# Fitting a helical minibinder to a TraR/DksA family regulator

The starting design is a 73-residue minibinder that lays two helices against a TraR/DksA family transcriptional regulator from Pseudomonadota. All structures here are modeled, and every effect on binding is a prediction drawn from them, not a measurement.

Target sequence: MLTNTEIERFGFDLEERLQSVIKAIDAGSEDQQSIALDQSKVGRLSRMDALQQHAMSLGFVETLMREKRRLEAALARMERSDFGICCKCGDYVQRERLEVDPAVPFCGECQHALEEKRQDRR

Starting binder sequence: QDEKDLILRELFDKLFNTISMAAGYAAMRLRRARARPDDDEGDEGVREVIREGIEFFKNTIKHYRKIFRKIFQ

In silico complex, binder last:
Amino acid sequence: MLTNTEIERFGFDLEERLQSVIKAIDAGSEDQQSIALDQSKVGRLSRMDALQQHAMSLGFVETLMREKRRLEAALARMERSDFGICCKCGDYVQRERLEVDPAVPFCGECQHALEEKRQDRR
Amino acid sequence: QDEKDLILRELFDKLFNTISMAAGYAAMRLRRARARPDDDEGDEGVREVIREGIEFFKNTIKHYRKIFRKIFQ
Repeated sequence: MLTNTEIERFGFDLEERLQSVIKAIDAGSEDQQSIALDQSKVGRLSRMDALQQHAMSLGFVETLMREKRRLEAALARMERSDFGICCKCGDYVQRERLEVDPAVPFCGECQHALEEKRQDRR
Repeated sequence: QDEKDLILRELFDKLFNTISMAAGYAAMRLRRARARPDDDEGDEGVREVIREGIEFFKNTIKHYRKIFRKIFQ
């Protein structure tokens, strides 16, 4: 069971991480625009290098947006007083897992079950 | 033991994902700093990105090492 002090600490961690991710998303979005505009500048960069940089930038921003959603969902659970409660079964999420990643949504059992389903799709 | 295996995997996954995101961010900043070829501030920009990146990696490793000790000691 989490104390109010522990919940407050996790909240500060989540907010700090969210702001860092937002900063990176903003930088990545600006970089995507710059690369698109620079495709006419053949003399500075090879066309192949510019295309590779653009593709990597798109994938990076998508990864950041997924992380942003995880962090926002965790903060929403905290606002509803549901932080640390498994989103699938309603049991407590282990404190040690929250120390590693306060944005995890499932307890250990539900996380294992989800991973087994993905491996056993066939 | 299965619980500790999950926690350990998640710890390494979180460490690697954090490092990967920082590396991607650094790569974007290095590209911008190098796009200023006739500006002495471009060299300062490259040095700043490298310094901040190294410091972030150091702090990230220190952070996850503390978590590891807390859980597994």

Helix 1 makes most of the contacts. Near its beginning, binder L6 and I7 rest on target R97, while binder R9 and E10 form salt bridges with target E115 and R97. Further along, binder K14 sits among mixed charges, and binder M21, Y25 and M28 cover a largely nonpolar surface that includes target A24, A27, F60 and L64. From helix 2, binder I67, K70 and I71 meet target V100, E99 and E96, respectively.

Each step alters the binder and is compared with the working design, the best one up to that point.

## Charged and nonpolar contacts along the helices

Carrying R9->L, the modeled complex appears far less stable than that of the starting design. Binder R9 forms a salt bridge with target E115, and the leucine variant has no reliable placement on the target. Leucine offers a carboxylate neither charge nor hydrogen bonds, so the missing ion pair is the likely cause.

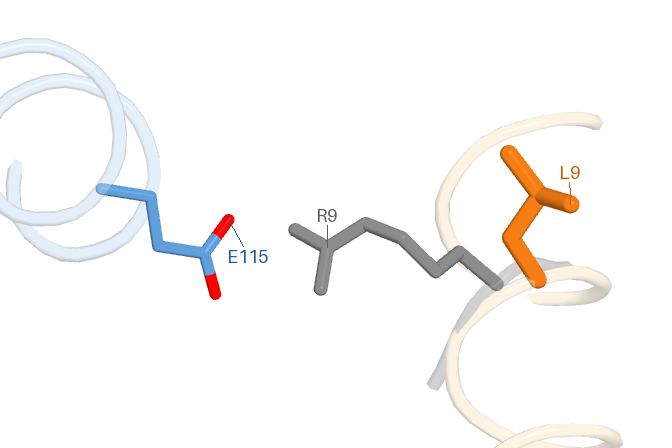
R9->L beside target E115, with the old side chain in gray, the new one in orange and target residues in blue. The close-ups each come from a single predicted structure, whose polar contacts are dashed; a bond that most other predictions lack is treated as absent in the text.

The pair M21->F + K70->L falls far short of the working design in predicted binding. Binder M21 lies against target F60 and L64, and binder K70 pairs with target E99, despite the like charge of target R9 nearby. The variant cannot be positioned with confidence. A rigid ring may fit worse than flexible methionine, and leucine cannot form a salt bridge, but the two effects are not separable.

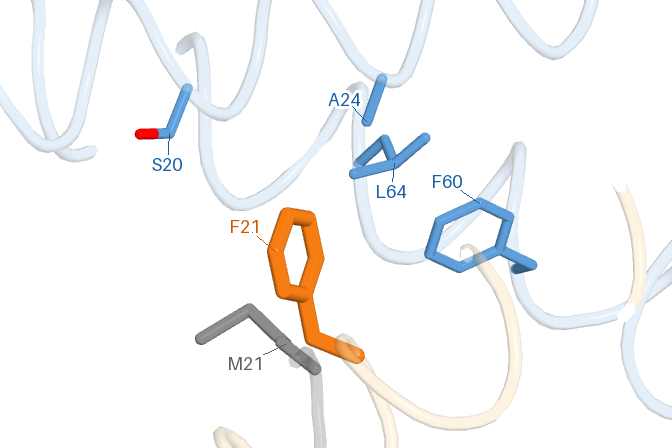
M21->F with target S20, A24, F60 and L64.

E10->N + M21->I is expected to weaken binding greatly. Asparagine removes the charge that pairs binder E10 with target R97, while isoleucine puts a shorter, branched side chain where methionine reaches target F60 and L64. No dependable binding geometry emerges, and either substitution could be responsible.

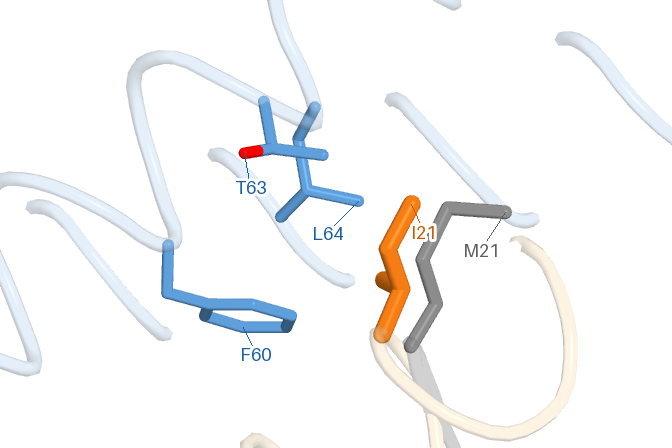
M21->I, laid onto the earlier design's pose, with target F60, T63 and L64.

For the Y64->H variant, predicted affinity falls steeply. Binder Y64 only grazes target R17 and V100, so its contacts do not explain why the complex becomes uncertain with histidine. The larger ring may help support the binder's own structure.

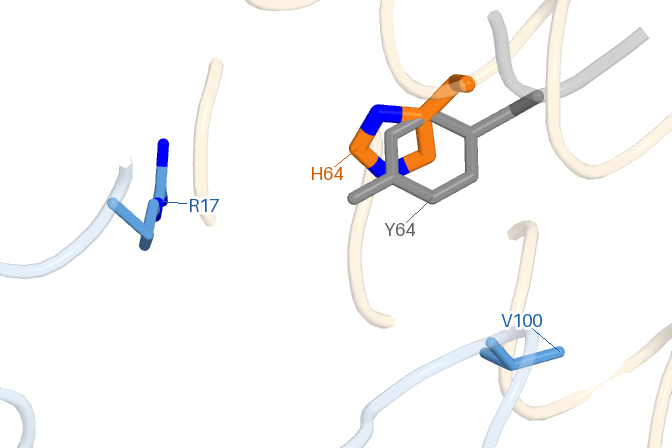
Y64->H near target R17 and V100.

With E3->Y + R32->E, the binder is predicted to hold the target much less strongly. Binder E3 hydrogen-bonds to target Q94, and binder R32 pairs with target E30. The variant finds no convincing fit. Turning that ion pair into two neighboring acids could be costly, though the bulky tyrosine may also contribute. The starting sequence remains the working design.

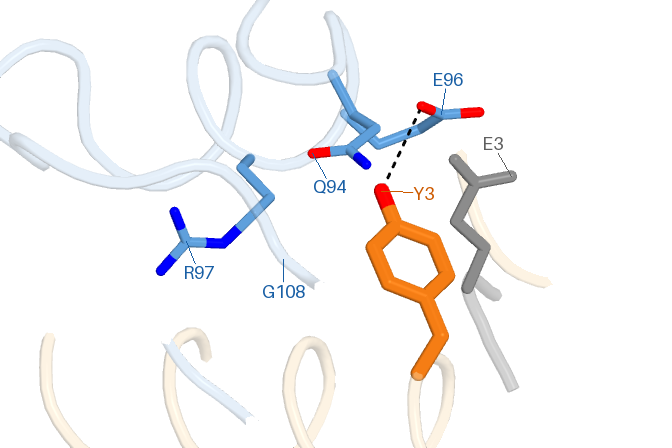
E3->Y with target Q94, E96, R97 and G108.

## The ends of helix 1 and the surfaces between

Carrying A35->R, the complex appears more stable in the model, and this variant becomes the working design. Alanine merely brushes target R44. Arginine forms salt bridges with target D31 and D38, lies against target I35, L45 and Q53, and hydrogen-bonds to that glutamine. Binder R31 gives up its own bridge to target D31 and meets target M56. The gain probably comes from a long, positive side chain reaching acids that alanine leaves unused.

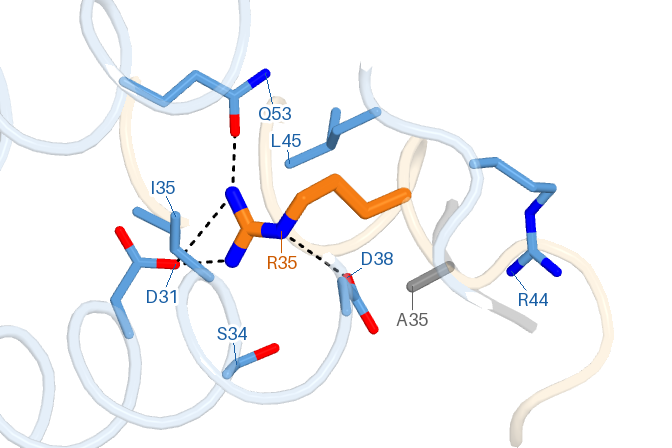
A35->R among target D31, S34, I35, D38, R44, L45 and Q53.

E3->D + I67->F underperforms the working design by a wide predicted margin. Aspartate shortens the side chain that reaches target Q94, and phenylalanine enlarges the one fitted against target E99 and V100. The variant's placement is unreliable, leaving both lost reach and crowding as possible causes.

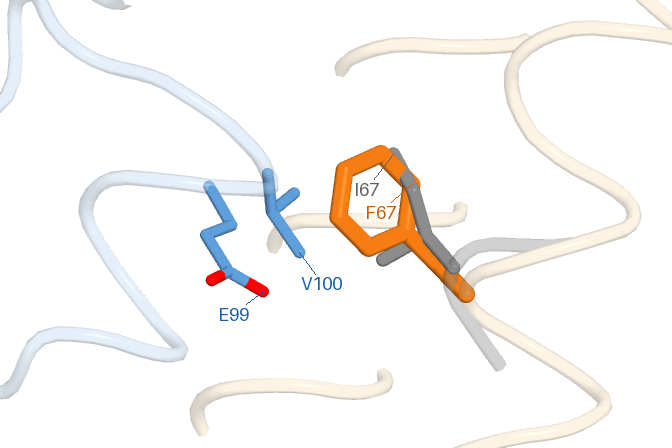
I67->F beside target E99 and V100.

E3->L + K14->Q is expected to improve binding, and both substitutions are carried forward. Leucine gives up the hydrogen bond to target Q94 but rests against both that residue and target R97. Binder K14 pairs with target E67, yet also sits near the positive target R17 and R70. Neutral glutamine hydrogen-bonds to target R17 and D101 and contacts target V100, while binder R31 regains its bridge to target D31. Relief of repulsion and added packing are both plausible, and neither substitution can take sole credit.

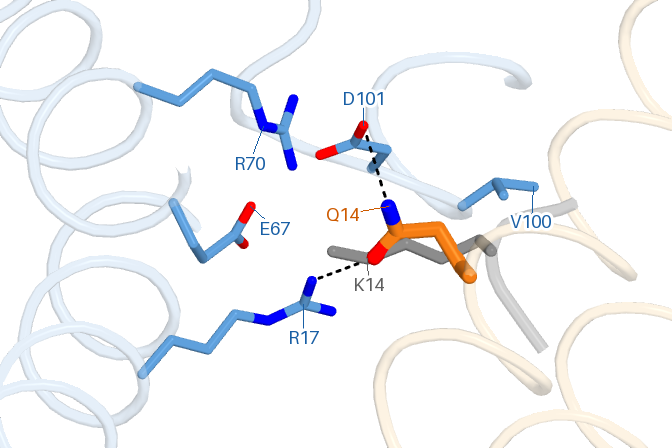
K14->Q with target R17, E67, R70, V100 and D101.

For Y25->A + Y64->R, computed affinity drops sharply. Binder Y25 spreads its ring over target K23, A24 and A27, a surface alanine is too small to cover. Arginine at binder position 64 brings positive charge near target R17. Either could account for the lack of a well-defined complex.

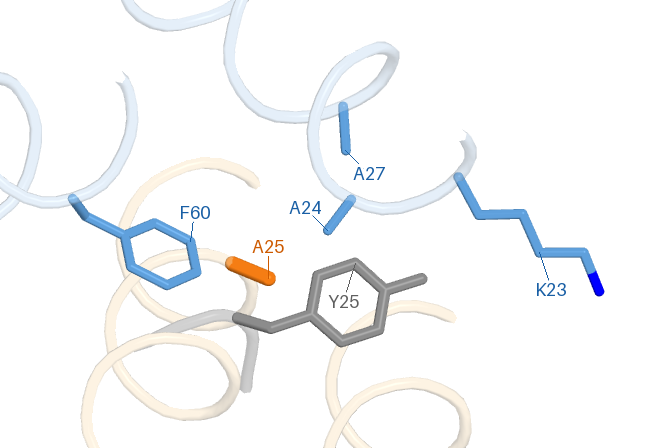
Y25->A with target K23, A24, A27 and F60.

If the binder carries L6->M + M28->A, it is predicted to bind more strongly, and this becomes the working design. Binder M6 keeps leucine's contacts with target R97, G108 and Q111 and also reaches target H112. Binder A28 gives up methionine's contacts with target G28 and F60, sitting against target A27 and D31. Binder M21 now also meets target S20, V21 and A24. Less bulk at position 28 may let the helix settle closer, although the pair is tested only together.

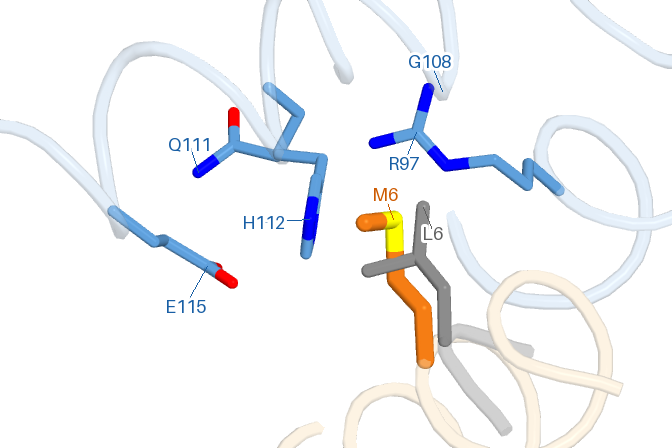
L6->M with target R97, G108, Q111, H112 and E115.

## The middle of helix 1 and the end of helix 2

Carrying N17->L + K70->R, the modeled complex appears less stable than the working design's. Binder N17 hardly meets target R17, whereas leucine lies against target E67. Binder R70 keeps the salt bridge to target E99 but loses lysine's packing there. A nonpolar group beside a carboxylate may be unfavorable, though this step alone cannot assign the loss.

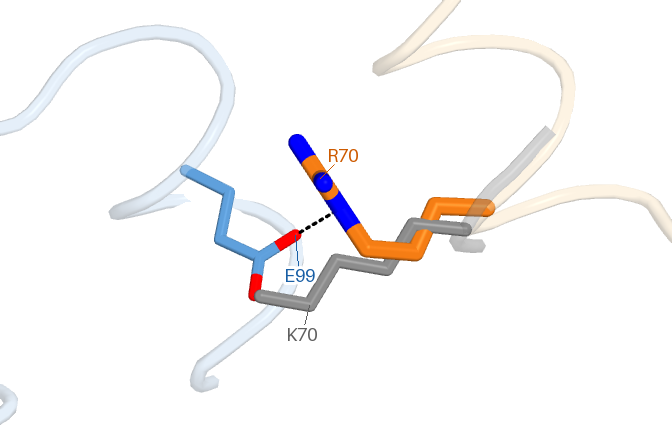
K70->R beside target E99.

G24->K + I67->V stands far below the working design in predicted binding. Lysine presses against target F60, which glycine only skims. Valine retains contact with target V100 but not target E99, and binder R31 loses its packing against target D31. A long, charged side chain may suit the space by the aromatic ring poorly, while the shorter valine may add to the cost.

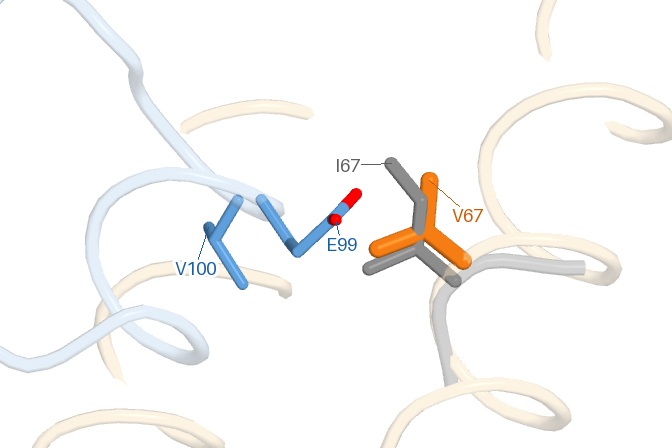
I67->V with target E99 and V100.

Q14->D is expected to weaken binding substantially. Binder Q14 rests on target V100 and D101 and hydrogen-bonds to the latter. Aspartate gains a salt bridge with target R17, but loses those contacts and places its negative charge near target D101. Binder T18 also loses its hydrogen bond to target R17. Like lysine before it, aspartate attracts one neighbor and repels another, which suggests that this site prefers a neutral polar group.

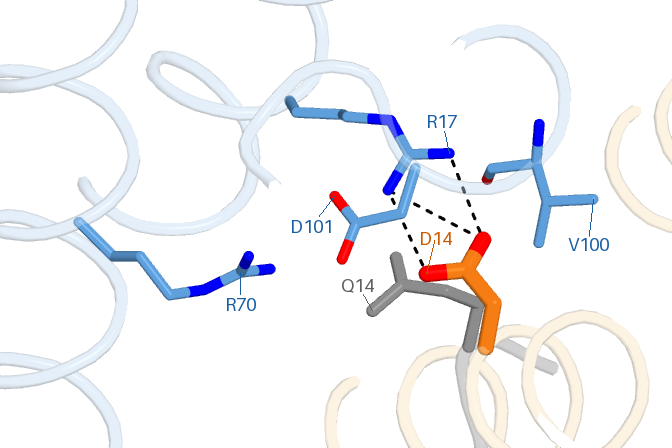
Q14->D among target R17, R70, V100 and D101.

For I67->T + I71->V, predicted affinity stays about level, and the working design is unchanged. Threonine preserves the contacts with target E99 and V100, and valine keeps target E96 while adding target E99. Binder Q14 gains a hydrogen bond to target R17 as binder T18 loses one. Smaller branched side chains seem acceptable here when the same surface stays covered.

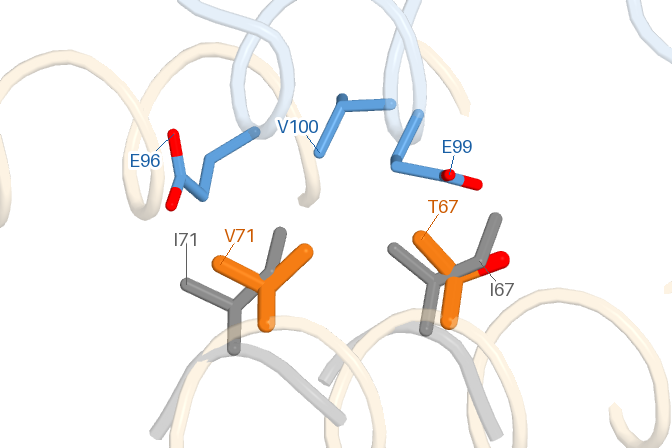
I67->T and I71->V with target E96, E99 and V100.

## Around target R97, R17, F60 and E99

With E10->K, the binder is predicted to bind far less strongly, and its position on the target becomes uncertain. The salt bridge from binder E10 to target R97 gives way to a pairing of positive charges. As the only substitution, it strongly suggests that the charge at this position matters.

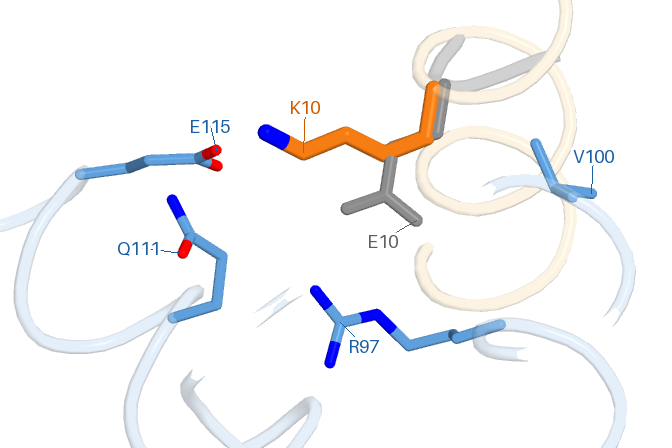
E10->K, laid onto the earlier design's pose, with target R97, V100, Q111 and E115.

Carrying T18->S + R34->L, the complex appears less stable in the model. Serine does not maintain threonine's hydrogen bond to target R17, although binder Q14 and Y64 each gain one. Binder K70 loses its packing on target E99, and position 34 has no lasting target contact with either side chain. The contacts leave the loss unexplained, since the threonine bond also disappears with I67->T + I71->V at no evident cost.

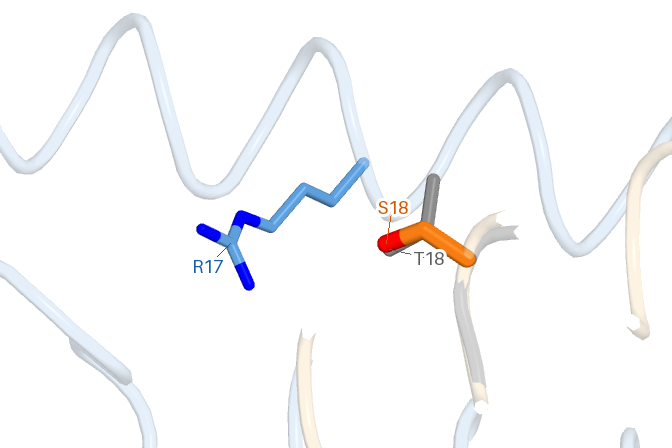
T18->S beside target R17.

G24->A + K70->R underperforms the working design in predicted binding. The added methyl group meets target F60. Binder R70 still bridges to target E99, but loses lysine's packing and lies near the positive target R9. Either crowding at position 24 or that repulsion might be responsible.

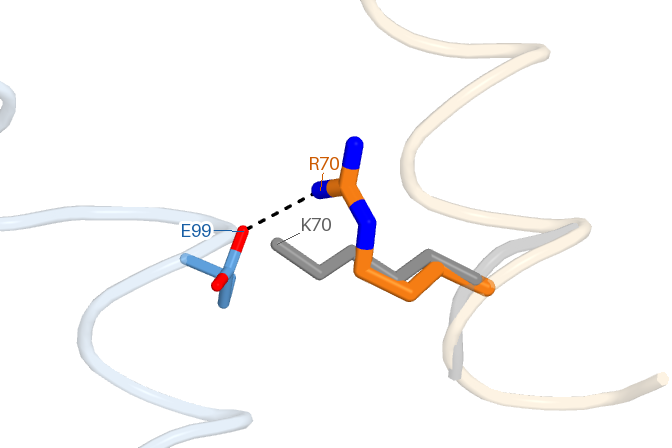
K70->R with target E99.

K70->R alone is expected to leave binding about as it is, and lysine stays in the working design. Arginine again pairs with target E99 and lies near target R9, so either positive side chain seems to serve. This points to N17->L and G24->A as the likely costs in the earlier pairs with arginine. Each adds a contact, yet apparently worsens the fit.

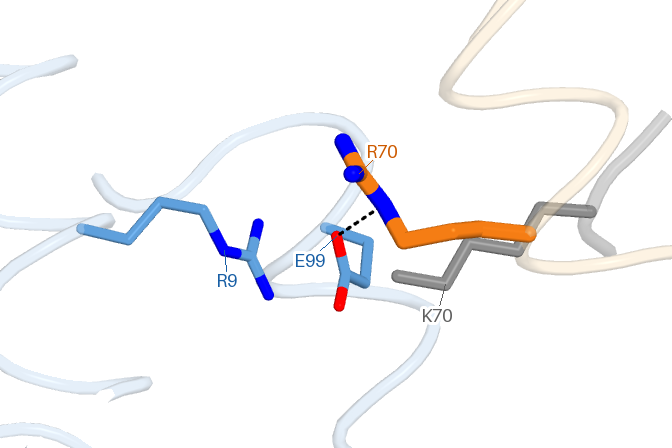
K70->R with target R9 and E99.

For E10->L + M21->D, predicted affinity falls a long way, and no trustworthy arrangement of the complex remains. Leucine cannot make the salt bridge to target R97. Aspartate puts a charge where methionine lies against target S20, V21, A24 and L64, a mostly nonpolar patch. Both changes are chemically unfavorable, and their shares are unknown.

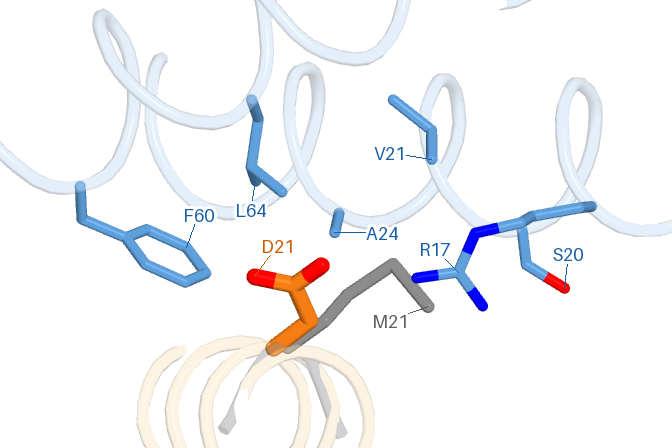
M21->D, laid onto the earlier design's pose, with target R17, S20, V21, A24, F60 and L64.

## The interface as a whole

The best design overall carries E3->L + L6->M + K14->Q + M28->A + A35->R. It is predicted to bind far better than the starting design, with a confidently modeled interface.

Final binder sequence: QDLKDMILRELFDQLFNTISMAAGYAAARLRRARRRPDDDEGDEGVREVIREGIEFFKNTIKHYRKIFRKIFQ

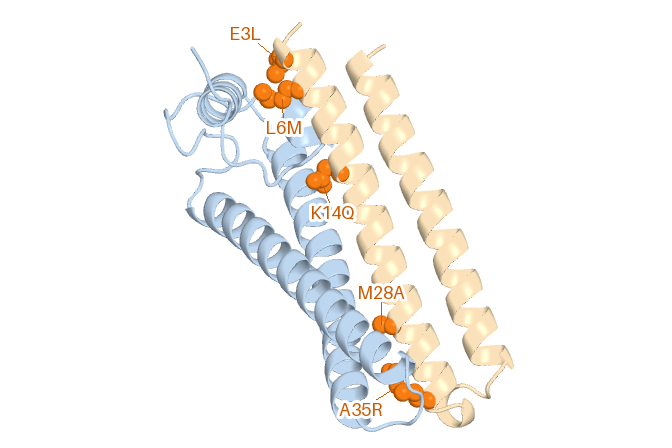
The whole final complex, with the target in pale blue, the binder in pale orange and side chains that differ from the start as orange spheres.

The predictions favor matched charges along the interface. Binder R9 faces target E115, and binder E10 faces target R97. Binder R31 and R35 both pair with target D31 in the final complex, and either lysine or arginine at binder position 70 suits target E99. Where target charges are mixed, around R17 and D101, neutral glutamine at binder position 14 is favored.

Around these sites, the predictions favor nonpolar contacts of the right size. Binder L3, M6 and I7 gather around target R97, and binder L11 covers target V100. Binder M21 and Y25 cover the patch around target A24, with small residues at binder positions 24 and 28. Binder positions 67 and 71 take isoleucine, or threonine and valine together. Several of these preferences rest on paired substitutions and are correspondingly less certain.

The changes to avoid, according to the predictions, are removing the charge of binder R9, reversing that of binder E10, placing an acid at position 14 and exchanging binder Y64 for histidine. With less certainty, they also argue against replacing binder M21, enlarging binder G24 or putting leucine at binder position 17.